User: The target is a flagellar basal body-associated FliL family protein from Piscirickettsia: MKKVELKESLGYLEFDPPFTLRFLDASGRYQLLRLDFALAFQPKADYPKLLSKMPEMRHEVLSAIHNFTSNELATTSGRQKLKGELLAKMRKITKPVLKGQGQIKFVLITFMVMQ

The starting binder is a nanobody: QVQLVESGGGLVQAGGSLRLSCAASGRTDYLQDMGWFRQAPGKEREIVGAIRLSDGSTYYADSVRGRVTISRDYAQNTVYLQMNSLKPEDTAVYYCAASTALGLPLPEFKHFVRYWGQGTQVTVSS

Folding the sequences together gives this model.
């Protein structure tokens, strides 16, 4: 028997504070990158499990950002590549605490600006 | 850094139509999605729908499906809300909204609004 299509709401975990980096561009000027990052996950009850991994997740987000140049992150393709790498890393970090019951559904770069 | 300005609100008789516009200005190059919300007196603000600026795909809330259309003017950074077969219960302040979230499924737009407009009043008389 087919169930009614699920209307389950996703849980969201926003990384606070946002990620901020400085780096020198090709013209010798400092650029400031701000990146706001979030996870969408299910079930919502897994929120405390995800929080238990926050220090490790924040470390990996910073590490991943540092592997990109400002030119790469200024492009849509570079931002999509970063997003894909972050999804994979977040899934790897959280798999032990989610134990096949919960999952990271997607990740979001909810704001990004370079100046 | 982004300003949203709604226009087109007003008084209309039940059964009528109305088109709202929302012009975006400022650092619009980071915008990914735009949409419309409404808030009737004494009620919580609810989504009407959203549009993906890059490809024009849309999402509509069940309460308005079939009666509204969201469209965009790609060159003008403007989105529109066309409302048909208006009912007195459509009376509300209508808000334009925008998101910078990359790759957000459109039904989730309501969770990641970054910029809001001032709102424009729509009043549907019987």
């Amino acid at each position: 028997m087919k169930k009614v299509e699920l209307k389950e709401s996703l849980g969201y975990l926003e990384f606070d504070p946002p990620f901020t980096l400085r780096f020198l561009d090709a013209s010798g000027r400092y650029q400031l990158l701000r990146l706001d990052f979030a996870l969408a996950f299910q079930p919502k009850a897994d929120y405390p499990k995800l929080l238990s991994k926050m220090p490790e997740m924040r470390h990996e987000v910073l590490s991943a950002i540092h592997n990109f140049t400002s030119n790469e992150l200024a492009t849509t393709s570079g931002r999509q590549k970063l997003k894909g790498e972050l999804l994979a890393k977040m899934r790897k970090i959280t798999k032990p605490v989610l134990k096949g019951q919960g999952q990271i559904k997607f990740v979001l770069i909810t704001f990004m600006v370079m100046q | 850094q982004v300003q949203l300005v709604e226009s087109g609100g007003g008084l209309v008789q039940a059964g009528g139509s109305l088109r709202l516009s929302c012009a975006a200005s400022g650092r619009t190059d980071y915008l990914q999605d735009m949409g419309w919300f409404r808030q009737a007196p004494g009620k919580e603000r609810e989504i009407v729908g959203a549009i993906r600026l890059s490809d024009g795909s849309t999402y509509y809330a069940d309460s308005v499906r079939g009666r509204v259309t969201i469209s965009r003017d790609y060159a003008q950074n403007t989105v529109y809300l066309q409302m048909n077969s208006l009912k007195p219960e459509d009376t509300a302040v209508y808000y334009c909204a925008a998101s910078t979230a990359l790759g957000l499924p459109l039904p989730e737009f309501k969770h990641f609004v970054r910029y809001w407009g001032q709102g424009t009043q729509v009043t549907v008389s019987s």

Where is the site?

Reply: It spans the target's strand residues Tyr12, Ala38, Lys105, Phe106 and Leu108 through Val113, loop residues Glu8 to Leu10, and helical Thr76, Arg79 and Lys83. All structures and binding outcomes here are model predictions, not measurements. Numbering runs sequentially along each chain, without an antibody scheme. Each mutant is compared with the parent sequence, the best design so far.

User: What does G103D do in CDR3?

Reply: Gly103 has no reliable contacts, since the starting nanobody cannot be placed with confidence. Predicted affinity rises sharply, and the swap is kept. Asp103 forms salt bridges with the target's Arg79 and Lys83, whose positive charges probably anchor the loop.

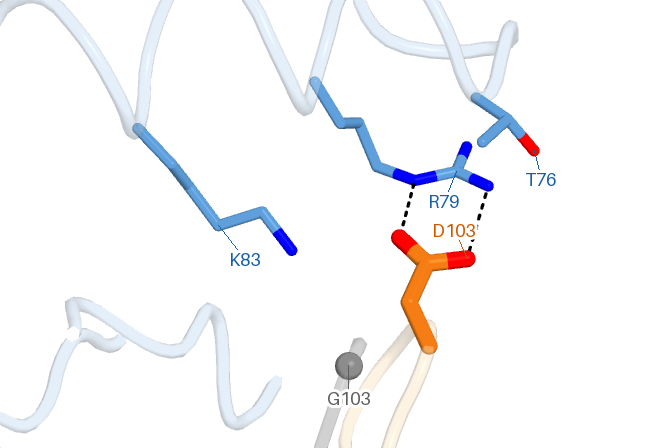
G103D near target Thr76, Arg79 and Lys83, with the old side chain gray, the new one orange and target residues blue. Throughout, dashed lines are the polar contacts of just the one model drawn; only those that persist from model to model count as bonds in the text.

User: And Y30W, in CDR1?

Reply: Tyr30 rests against the target's Phe111 and Val113. The swap is predicted to be beneficial and joins the parent sequence. Trp30 contacts Phe111, and its broader ring may cover that aromatic side chain better.

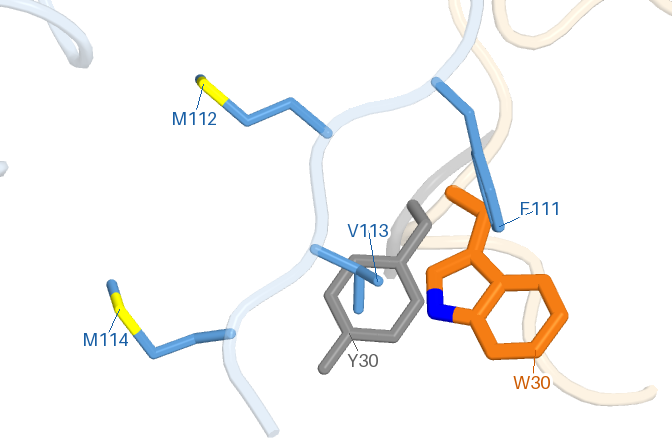
Y30W beside target Phe111, Met112 and Val113.

User: What about E108Y, back in CDR3?

Reply: Glu108 hydrogen-bonds to the target's Tyr12. Predicted affinity rises, so the swap stays. Tyr108 lies against target Leu10 and Phe106, while binder Ala101 gains contact with target Leu108. This greasy patch seems to suit a ring better than a carboxylate.

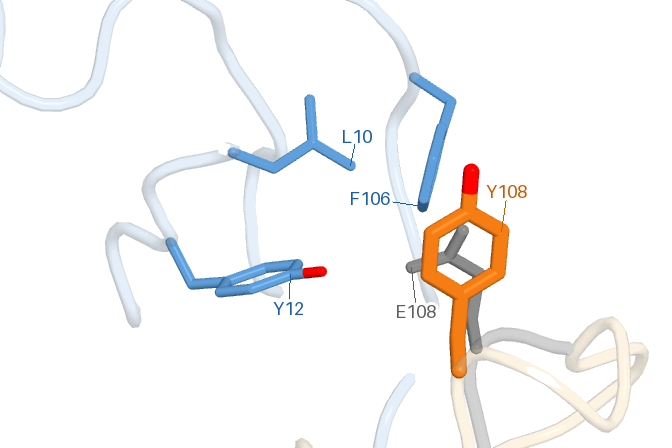
E108Y with target Leu10, Tyr12 and Phe106.

User: How do D33H and H111Y fare together?

Reply: Asp33, in CDR1, has no consistent target contact, and His111, in CDR3, leans on target Tyr12. The pair is predicted to be beneficial, and both carry forward. His33 likewise makes no steady contact, whereas Tyr111 touches target Leu10 and Tyr12 and hydrogen-bonds to the Leu10 backbone. That suggests Tyr111 contributes more, but this mutant cannot separate the swaps.

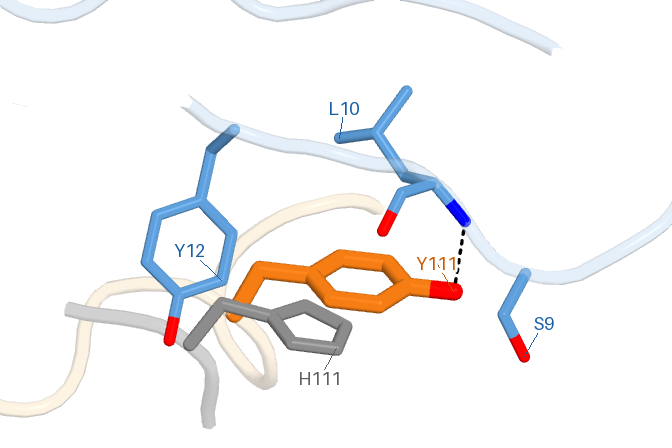
H111Y next to target Ser9, Leu10 and Tyr12.

User: What happens with L102I plus F112L?

Reply: Both are in CDR3. Leu102 contacts target Arg79, Ile109 and Met112, with a backbone-to-backbone hydrogen bond to Ile109. Phe112 covers target Tyr12, Phe106, Leu108 and Thr110. Predicted affinity falls steeply, and neither swap is kept. Ile102 retains those contacts, but Leu112 reaches only Tyr12 and Leu108, and binder Ala101 and Leu104 lose strand contacts. Either swap could be responsible.

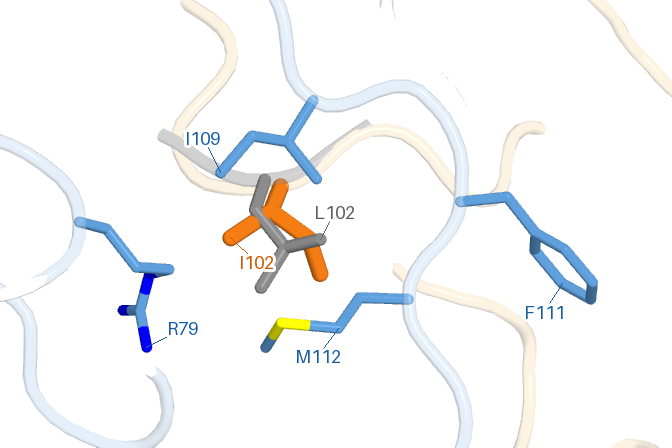
L102I among target Arg79, Ile109, Phe111 and Met112.

User: And T100Y?

Reply: Thr100, in CDR3, hydrogen-bonds to the target's Thr110 backbone and touches its Phe111. The mutant is predicted to be strongly deleterious and is dropped. No reliable binding arrangement emerges, perhaps because tyrosine is too long to make that close hydrogen bond.

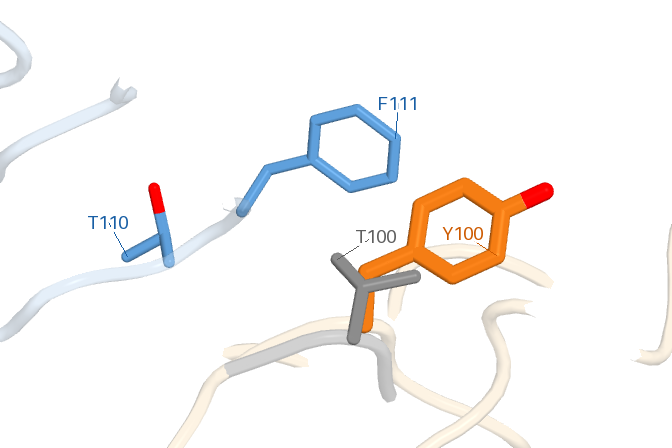
T100Y by target Thr110 and Phe111.

User: What does L104F do?

Reply: The binder's Leu104, also in CDR3, sits against the target's Leu108. Predicted affinity drops far below that of the parent sequence, so leucine stays. Phe104 still touches Leu108, but binder Ala101 loses that residue, Asp103 loses its bridge to target Lys83, and Phe112 loses target Thr110. The bulkier ring may push its neighbors out of place.

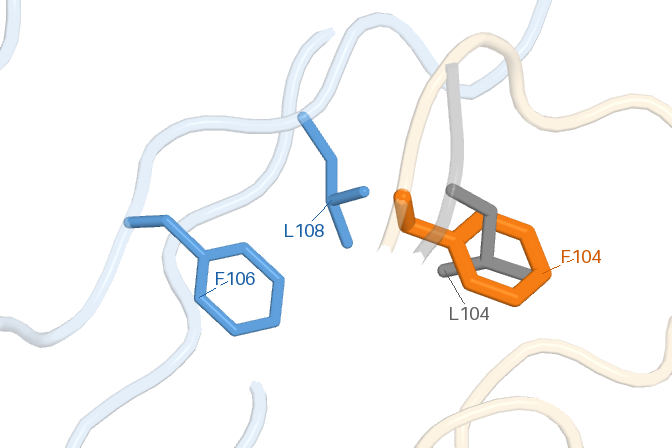
L104F alongside target Phe106 and Leu108.

User: How about P105W with F112Y?

Reply: In CDR3, Pro105 meets target Phe106, and Phe112 covers target Tyr12, Phe106, Leu108 and Thr110. Together the swaps are predicted to be highly deleterious, and both are discarded. The nanobody's placement becomes uncertain. Losing proline's rigidity or burying a hydroxyl could each explain this.

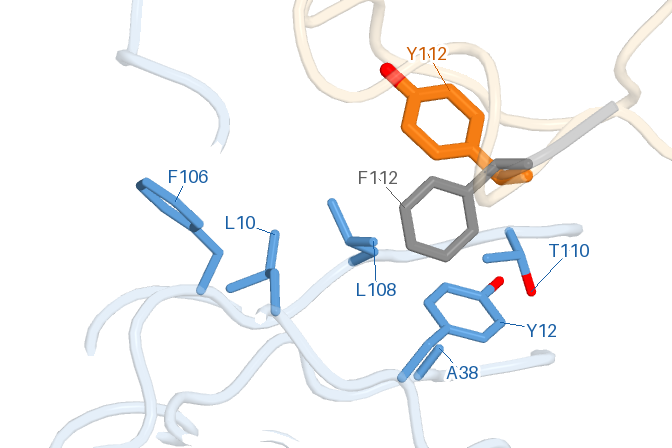
F112Y amid target Leu10, Tyr12, Ala38, Phe106, Leu108 and Thr110.

User: And Y111E?

Reply: The binder's Tyr111 touches target Leu10 and Tyr12 and hydrogen-bonds to the Leu10 backbone. Predicted affinity falls, so tyrosine remains. Glu111 keeps only the Tyr12 contact, and binder Ala101 loses target Thr110. Like the earlier histidine, glutamate apparently cannot engage Leu10 as tyrosine does.

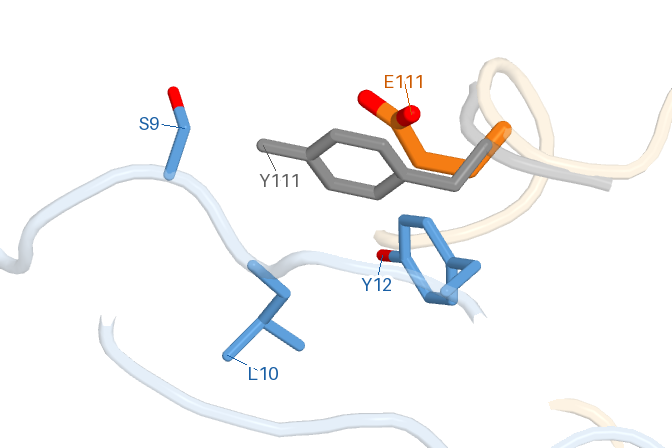
Y111E near target Ser9, Leu10 and Tyr12.

User: What about L102Y?

Reply: Leu102 lies against target Arg79, Ile109 and Met112, its backbone bonded to Ile109. This swap is predicted to be beneficial and enters the parent sequence. Tyr102 has the same partners, while binder Trp30 loses a contact it has in the parent sequence with target Val113. The contacts don't explain the gain, though a ring might fit well along the arginine and methionine.

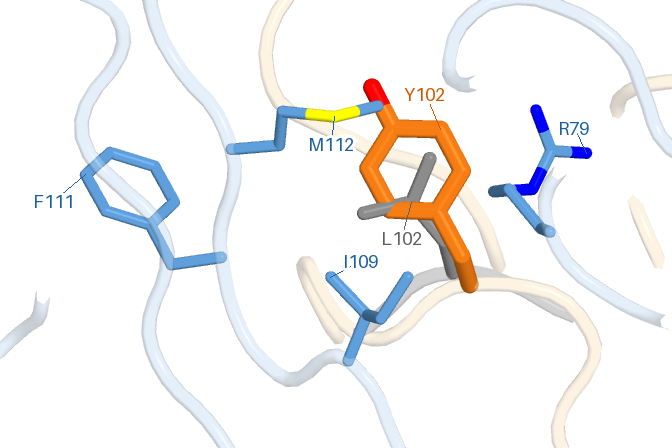
L102Y with target Arg79, Ile109, Phe111 and Met112.

User: What comes of D103N?

Reply: Asp103 pairs with the target's Arg79 and Lys83. Predicted affinity falls sharply, and aspartate is retained. With Asn103, the complex cannot be modelled confidently. Asparagine is similar in size but uncharged, so the negative charge is probably what matters.

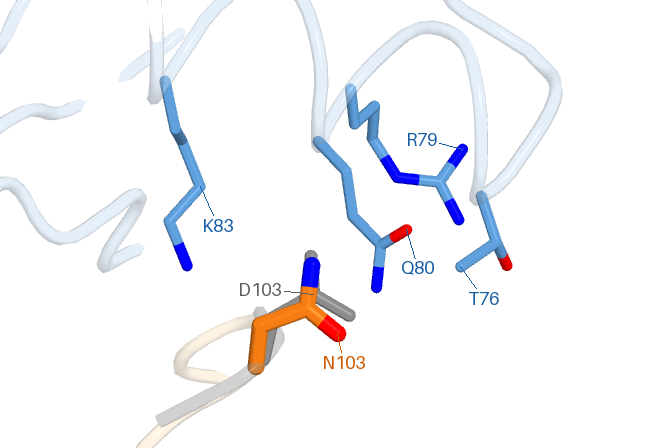
D103N facing target Thr76, Arg79, Gln80 and Lys83.

User: And Y102I?

Reply: Tyr102 contacts target Arg79, Ile109 and Met112 and bonds to the Ile109 backbone. The swap is predicted to be very deleterious and is rejected. Ile102 preserves those contacts, but binder Pro105, Tyr111 and Phe112 lose target Phe106, Ser9 and Leu10, respectively. Binder Trp30 regains target Val113, and binder Arg114 forms a salt bridge with target Asp36. Isoleucine's branching near the backbone may distort the loop, which could also apply to the earlier L102I mutant.

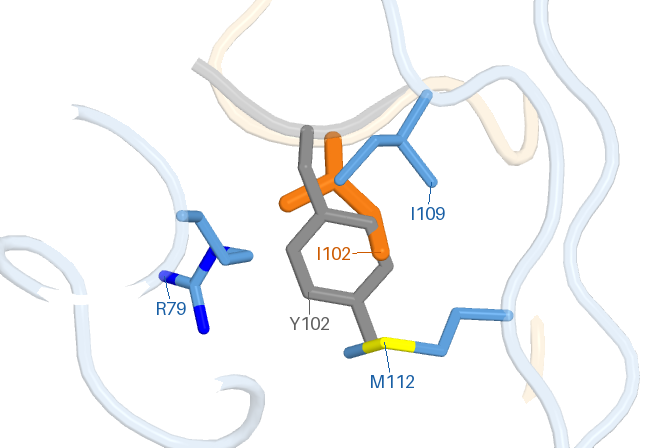
Y102I beside target Arg79, Ile109 and Met112.

User: How do Y102W and Y108A fare together?

Reply: Tyr102 rests on target Arg79, Ile109 and Met112, and Tyr108 on target Leu10 and Phe106. There is a large fall in predicted affinity, so both tyrosines stay. Trp102 keeps the same contacts, but Ala108 only grazes target Tyr12. Binder Tyr111 loses target Ser9 and its hydrogen bond to Leu10, and binder Ala101 loses target Leu108. Removing the ring at 108 is a plausible cause, though tryptophan's own effect is unresolved.

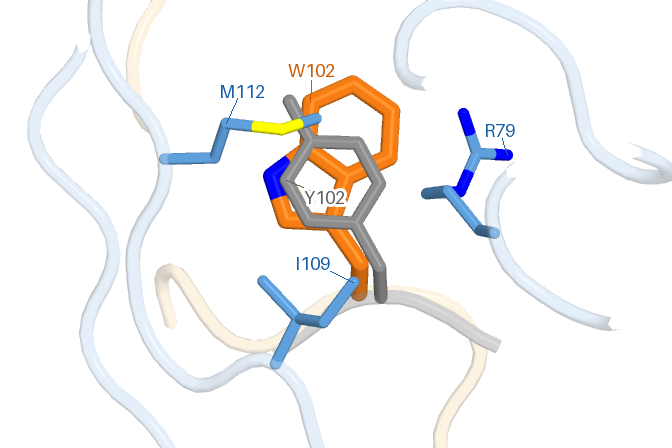
Y102W against target Arg79, Ile109 and Met112.

User: What does F112G do?

Reply: In this parent sequence, Phe112 touches target Leu10, Tyr12, Phe106, Leu108 and Thr110. The mutant is predicted to be strongly deleterious and is set aside. Gly112 makes no lasting contact, and binder Ala101, Pro105 and Tyr111 each lose a partner. New hydrogen bonds to target Lys83 and Tyr12 and a salt bridge to target Asp36 seem unable to compensate for the vacated hydrophobic space.

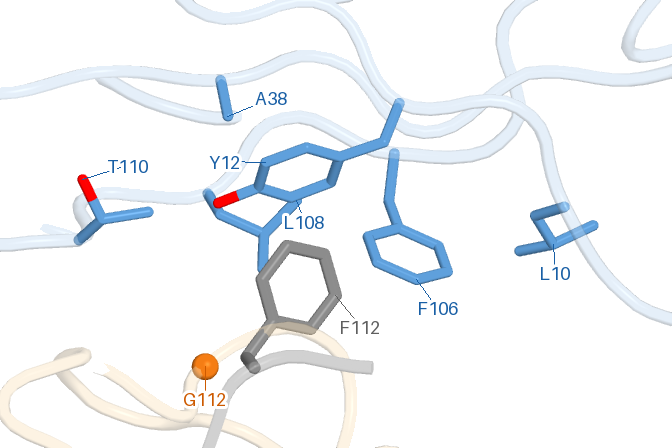
F112G among target Leu10, Tyr12, Ala38, Phe106, Leu108 and Thr110.

User: And Y108D?

Reply: Tyr108 covers the target's Leu10 and Phe106. Predicted affinity falls markedly, and the parent sequence stands. Asp108 contacts and hydrogen-bonds to target Tyr12, recalling the original glutamate, and the nanobody shifts position. Binder Trp30 and Phe112 pick up target Val113 and Ala38, but Ala101 loses target Leu108, and Tyr111 loses target Ser9 and its Leu10 hydrogen bond. Leaving the hydrophobic patch uncovered is the likely cost.

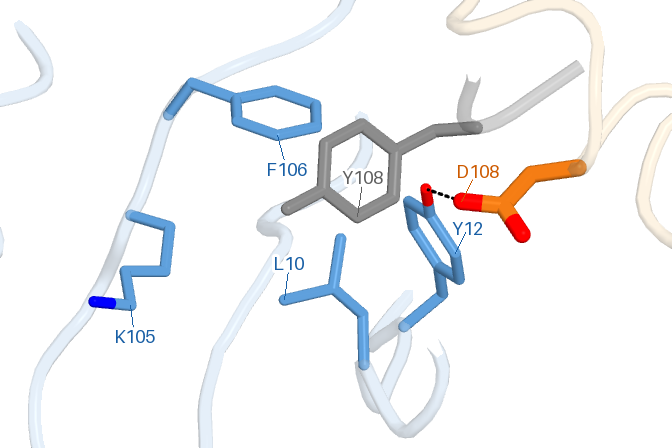
Y108D near target Leu10, Tyr12, Lys105 and Phe106.

User: Which design is best overall?

Reply: The one carrying Y30W, D33H, L102Y, G103D, E108Y and H111Y, whose interface is confidently modelled and whose predicted affinity is far above the start: QVQLVESGGGLVQAGGSLRLSCAASGRTDWLQHMGWFRQAPGKEREIVGAIRLSDGSTYYADSVRGRVTISRDYAQNTVYLQMNSLKPEDTAVYYCAASTAYDLPLPYFKYFVRYWGQGTQVTVSS

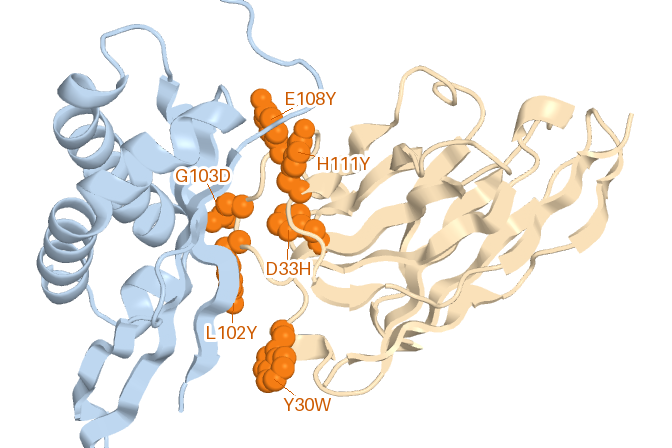
The final complex, with the target pale blue, the binder pale orange and side chains that differ from the start as orange spheres.

User: What does this target want from a binder?

Reply: The predictions favor an interface carried mostly by CDR3, with a negative charge at binder position 103 facing target Arg79 and Lys83. Beside it, they favor Tyr102, its backbone paired with target Ile109. Binder Tyr108, Tyr111 and Phe112 supply aromatic cover for the patch around target Leu10, Tyr12 and Phe106, and Trp30 in CDR1 does so for target Phe111. Along the target's strand, the modelled fit uses the more compact Thr100, Ala101, Leu104 and Pro105.

The predictions argue against neutralizing binder position 103, placing acids at 108 or 111, putting isoleucine at 102, stripping the side chain from 112, or adding aromatic bulk at 100 or 104.